Target, a secreted protein from Pseudomonadaceae: MRLAALLPVLFLFAAAQASADSMRCGSTLISSGDTTSDAYSRCGEPTDRSYLGTRIVVGDWGQREEVRVEEWIYGPWNGMLYFVIFKGNRVDSIQSKRSD

Starting nanobody, numbered sequentially along its chain: DVQLVESGGGLVQAGGSLRLSCAASGFTFRVAFMYWGRQAPGKGREWVSGINHNGDDIAYASSVKGRFTISRDNAKNTLYLQMNNLKPEDTALYYCAKGKSGGELTSDLDELAYWGQGTQVTVSS

Every structure and outcome here comes from prediction, and nothing has been measured.

Q: What happens when the starting nanobody takes R30S in CDR1 and E111D in CDR3?

A: It becomes a far better predicted binder and is now the current lead. Binder R30 only grazes target T47 and P76, and S30 holds no lasting contact. E111 has no steady partner, whereas the shorter D111 forms a salt bridge with target R55. The pose shifts, adding contacts from binder T28 and S101. The charge pair plausibly helps, but neither swap can be credited alone.

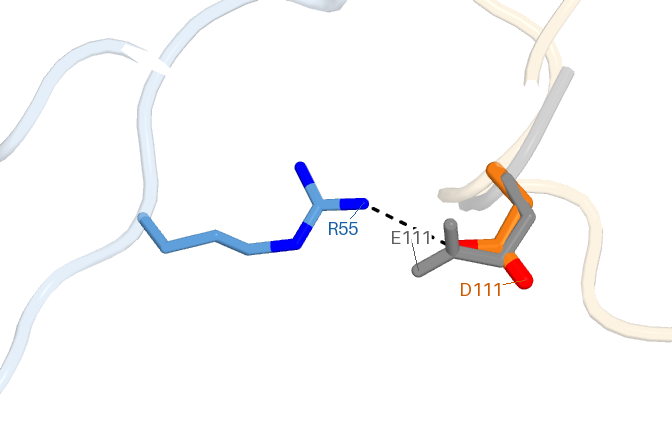
E111D beside target R55, with the old binder laid onto the new pose, the old side chain gray, the new one orange and the target blue. The close-ups each come from a single predicted structure, whose polar contacts are dashed; the text follows the consensus of the predictions, so the two can differ.

Q: How does F33S in CDR1 compare with the current lead?

A: The modelled interface improves, and the swap is carried forward. Binder F33 rests against target F83 and K97, while the small S33 has no steady contact. Elsewhere, binder Y114 gains packing against target S50. Removing the ring may let the loops settle more comfortably, though the lost contacts alone do not explain the gain.

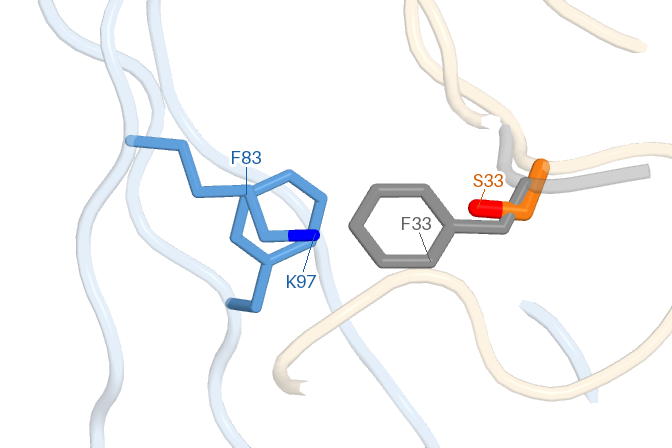
F33S with target F83 and K97.

Q: What about F27E in CDR1 together with G102S in CDR3?

A: This is a far poorer predicted binder, with no reliable placement on the target, and both swaps are dropped. In the current lead, F27 brushes target D48 and the G102 backbone hydrogen-bonds to target E71. An acid near D48 could be repelled, and serine could restrict the loop, but this trial cannot separate the two.

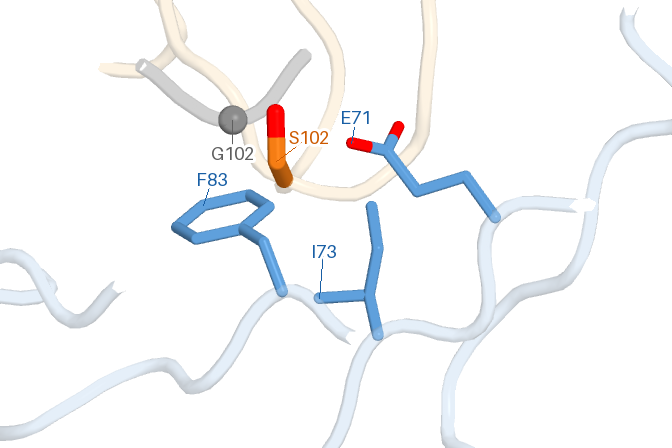
G102S laid onto the earlier pose, with target E71, I73 and F83.

Q: What does V31M do in CDR1?

A: The modelled interface deteriorates sharply, so valine stays. Both side chains lie against target T47, I73 and L81, but with methionine the pose shifts. Binder T28 loses its hold on target T47, and binder H53 loses its hydrogen bond to target S99. This largely hydrophobic patch seems to suit a compact side chain better than a long one.

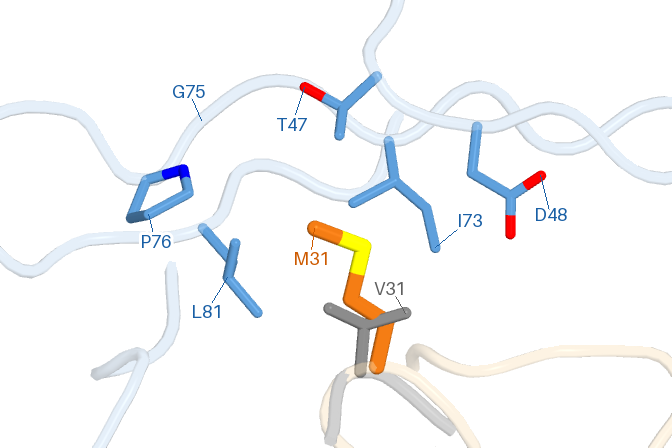
V31M among target T47, D48, I73, G75, P76 and L81.

Q: And G102S on its own?

A: It gives a poorer predicted binder and is set aside. The backbone hydrogen bond to target E71 survives, but the nanobody moves. Despite some new contacts, binder K98 loses its links to target D48 and S50. Glycine's backbone freedom probably suits this loop, and the larger setback with the earlier pair suggests that F27E adds harm of its own.

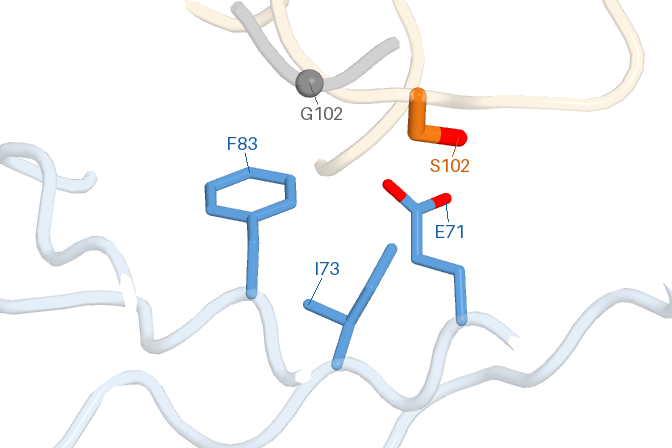
G102S in the new pose, with target E71, I73 and F83.

Q: How does H53Q in CDR2 fare?

A: Predicted binding is far poorer, and histidine is retained. Binder H53 nestles against target L81, K97 and S99 while hydrogen-bonding to the backbone of R98 and S99. The variant finds no dependable pose. Glutamine can also form hydrogen bonds, so the missing feature may be the flat ring, which both packs and orients those bonds.

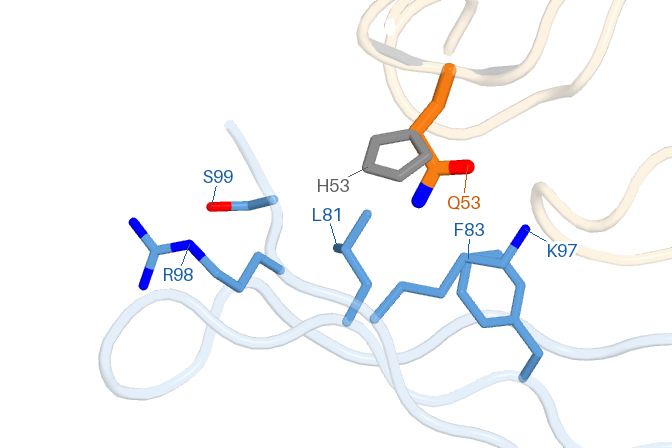
H53Q laid onto the earlier pose, with target L81, F83, K97, R98 and S99.

Q: What follows from T28E in CDR1?

A: The modelled interface deteriorates, leaving the current lead unchanged. Binder T28 packs against and hydrogen-bonds with both target T47 and D48. In a shifted pose, E28 keeps only the packing with T47. Glutamate lacks threonine's hydroxyl donor, and its charge may be unwelcome beside D48.

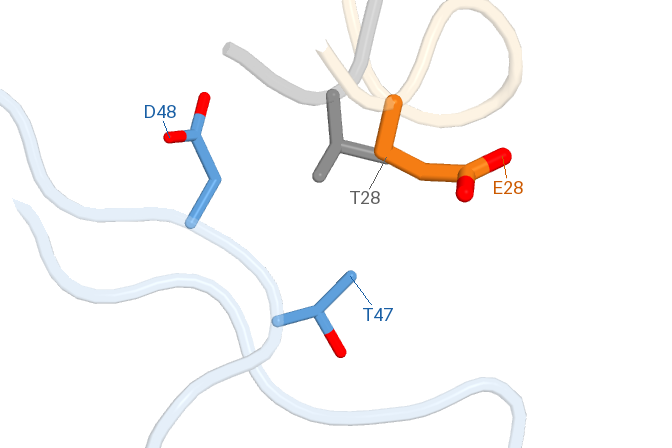
T28E with target T47 and D48.

Q: What is the effect of Y114W in CDR3?

A: The result is a poorer predicted binder, so tyrosine remains. Binder Y114 touches target S50 and hydrogen-bonds to the backbone of target Y51, whereas W114 holds no lasting contact. The pose moves, and binder K98 loses its salt bridge to target D48. The larger ring system, with no hydroxyl, apparently cannot reproduce tyrosine's fit.

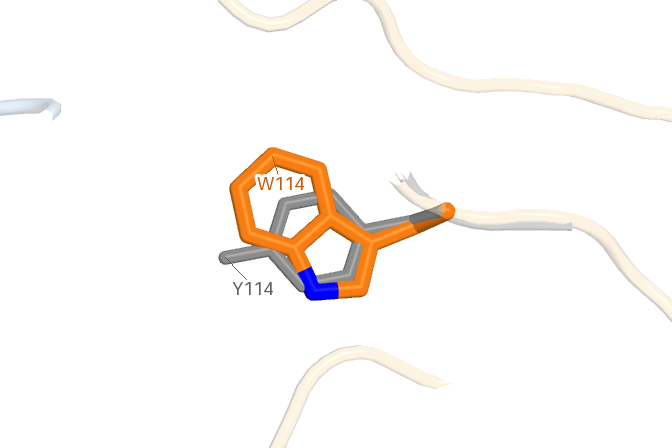
Y114W, with the old binder laid onto the new pose.

Q: How does the design respond to K98N, at the base of CDR3?

A: The modelled interface deteriorates severely, and the swap is discarded. Binder K98 forms a salt bridge with target D48 and a hydrogen bond with target S50. With asparagine, no convincing pose emerges. A short, neutral amide probably lacks the reach and charge this site favors.

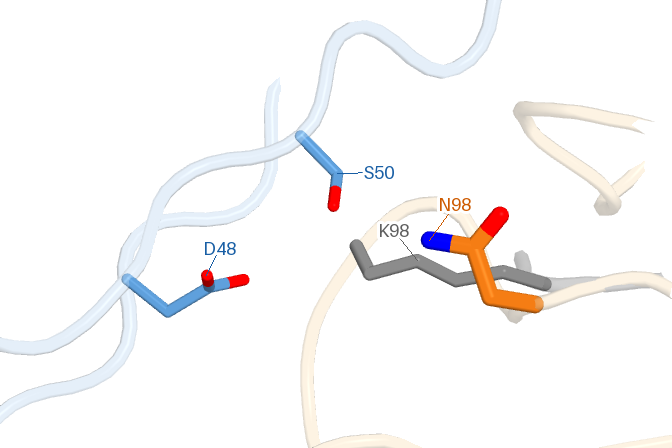
K98N laid onto the earlier pose, with target D48 and S50.

Q: What comes of N54L in CDR2?

A: The variant is a better predicted binder and becomes the current lead. Binder N54 touches target D100 and hydrogen-bonds to its backbone. Leucine gives up that bond but lies against both target R98 and D100. Binder H53 loses its contacts with target L81 and S99, while binder Y114 gains packing against target Y51. Charged residues also offer nonpolar carbon surface, which leucine may cover to advantage.

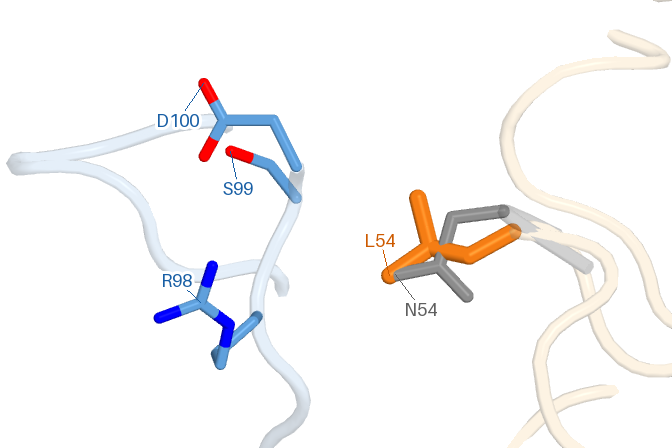
N54L with target R98, S99 and D100.

Q: Back in CDR3, what does Y114L do?

A: It makes a far poorer predicted binder and is not kept. Binder Y114 now both packs against target Y51 and hydrogen-bonds to its backbone, while the leucine variant cannot be placed reliably. Taken with the tryptophan trial, this suggests that the site needs tyrosine's combination of ring and hydroxyl more than hydrophobic bulk.

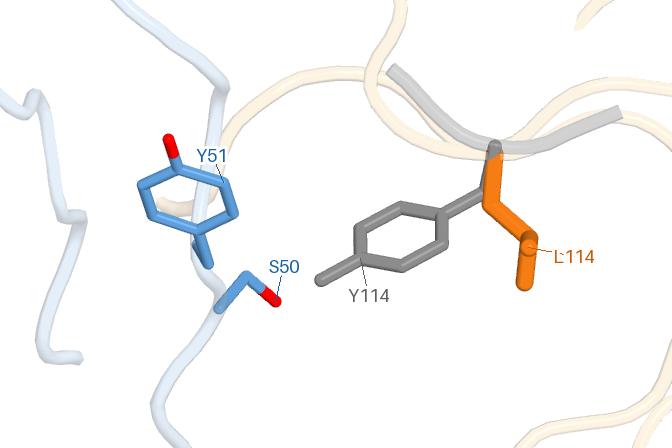
Y114L laid onto the earlier pose, with target S50 and Y51.

Q: And the neighboring swap, A113V?

A: The modelled interface is about as good as before, and the current lead keeps alanine. Either residue sits against target L52, and with valine, binder K100 touches L52 too. There seems to be room for a little more hydrocarbon, without a clear reward.

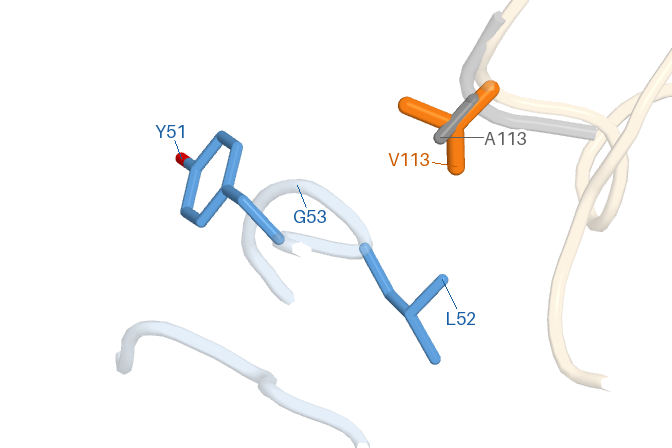
A113V with target Y51, L52 and G53.

Q: What if L54N in CDR2 is paired with A113D in CDR3?

A: The modelled interface deteriorates greatly, and neither swap is adopted. Binder N54 trades packing against target R98 for a hydrogen bond to its backbone, while D113 loses alanine's contact with target L52. The pose shifts, separating binder T28 from target D48. Asparagine has already fared less well than leucine at 54, and a charge beside hydrophobic L52 may add to the cost, although A113D is not tested alone.

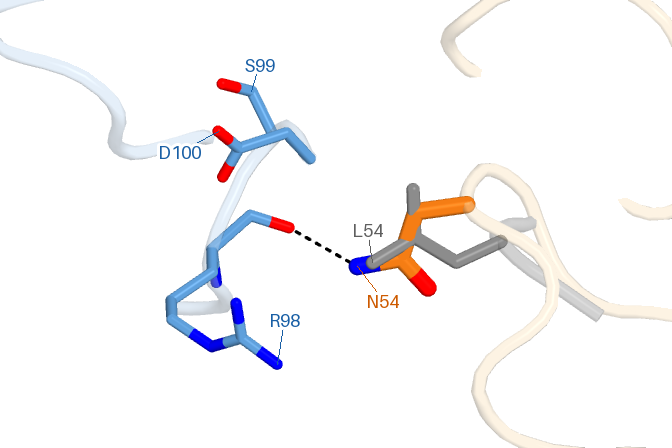
L54N with target R98, S99 and D100.

Q: How do G103F and E104M perform together in CDR3?

A: They yield a poorer predicted binder, so the current lead stands. Binder F103 preserves glycine's backbone hydrogen bond to target K97 and adds packing against target F83, Q95 and K97. Binder M104 skims K97, where E104 has no steady contact. However, the pose shifts and binder T28 loses its hydrogen bonds to target T47 and D48. The local gain may be paid for across the interface, with each swap's share unresolved.

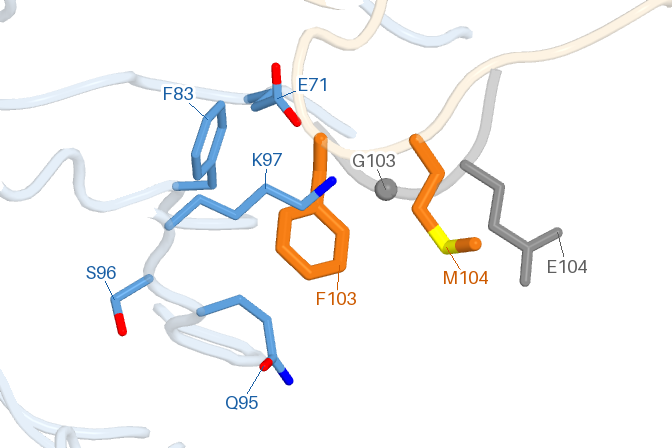
G103F and E104M with target E71, F83, Q95, S96 and K97.

Q: What does T28N bring to CDR1?

A: Predicted binding is much poorer, and threonine stays. Binder N28 only brushes target D48, without threonine's hydrogen bonds to T47 and D48. Since neutral asparagine and charged glutamate both fall short, the likely requirement is the precise geometry of a short, branched side chain bearing a hydroxyl.

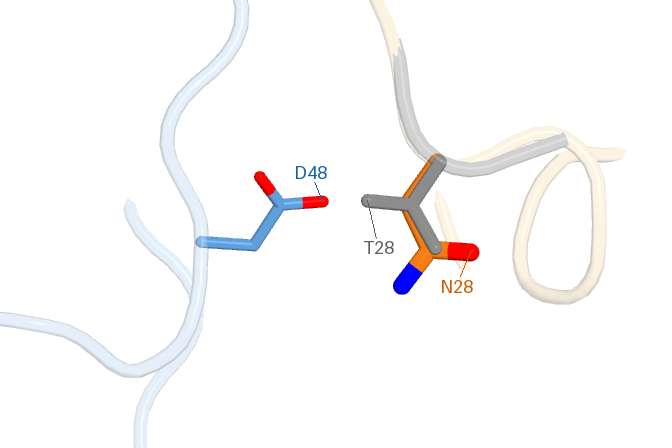
T28N beside target D48.

Q: How does N52F in CDR2 turn out?

A: The modelled interface deteriorates markedly, and the swap is left behind. Binder N52 makes only glancing contact with target K97, whereas F52 packs against it, and binder L54 gains contact with target S99. These added contacts do not explain the decline.

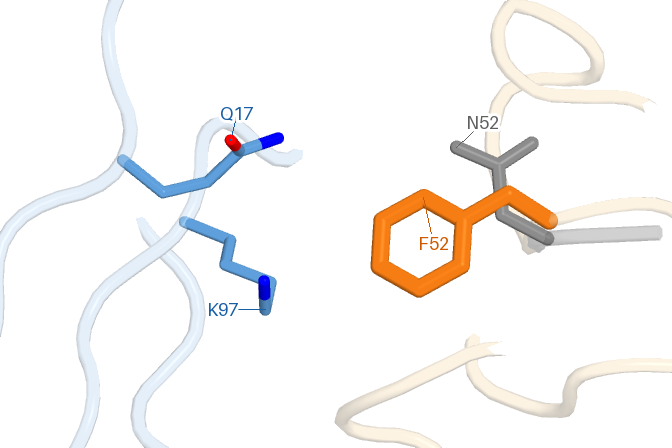
N52F with target Q17 and K97.

Q: What happens with K100D and A113V, both in CDR3?

A: The pair makes a far poorer predicted binder and is not carried forward. Binder K100 lies against target I85, but D100 sits against target L52 with its negative charge near target E71. Binder V113 touches target Y51 as well as L52. Binder S101 and G103 lose their backbone hydrogen bonds to target K97. Because A113V alone changes little, K100D is the likely cause, plausibly through charge repulsion.

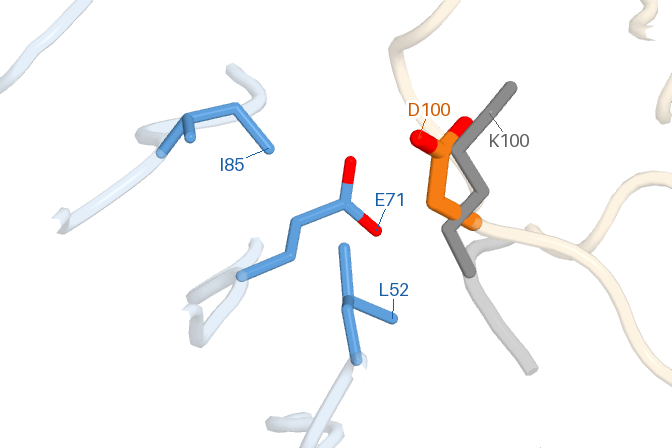
K100D with target L52, E71 and I85.

Q: Which design comes out best overall?

A: The one carrying R30S, F33S, N54L and E111D, a far better predicted binder than the start.

Its sequence: DVQLVESGGGLVQAGGSLRLSCAASGFTFSVASMYWGRQAPGKGREWVSGINHLGDDIAYASSVKGRFTISRDNAKNTLYLQMNNLKPEDTALYYCAKGKSGGELTSDLDDLAYWGQGTQVTVSS

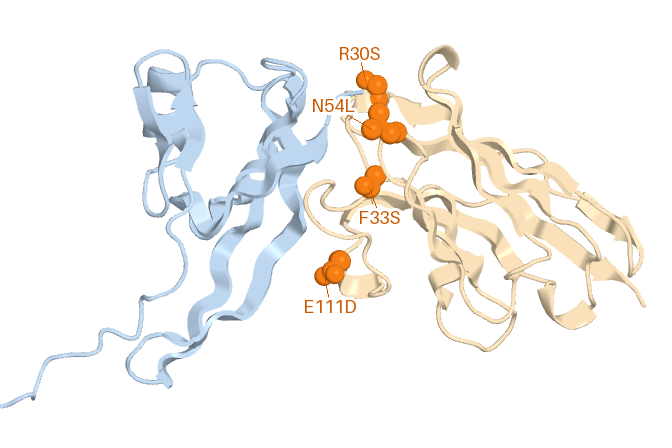
The whole final complex, with the target pale blue, the binder pale orange and side chains that differ from the start as orange spheres.

Q: What does this target want from a binder?

A: In CDR1, the predictions favor threonine at 28 for hydrogen bonds with target T47 and D48, compact valine at 31 against target I73 and L81, and serine over phenylalanine at 33. In CDR2, they favor a histidine ring at 53 and hydrophobic leucine at 54, along target K97, R98 and D100.

In CDR3, they favor lysines at 98 and 100, reaching target S50 and I85, and the small residues S101, G102 and G103, whose backbone bonds to target E71 and K97. Aspartate at 111 pairs with target R55, a small nonpolar residue at 113 meets target L52, and tyrosine at 114 engages target Y51.

The predictions disfavor acids near target D48 or E71, extra bulk at binder 31 or 52, and replacing the glycine at 102. Added packing appears to be of little use when it displaces hydrogen bonds like those of binder T28.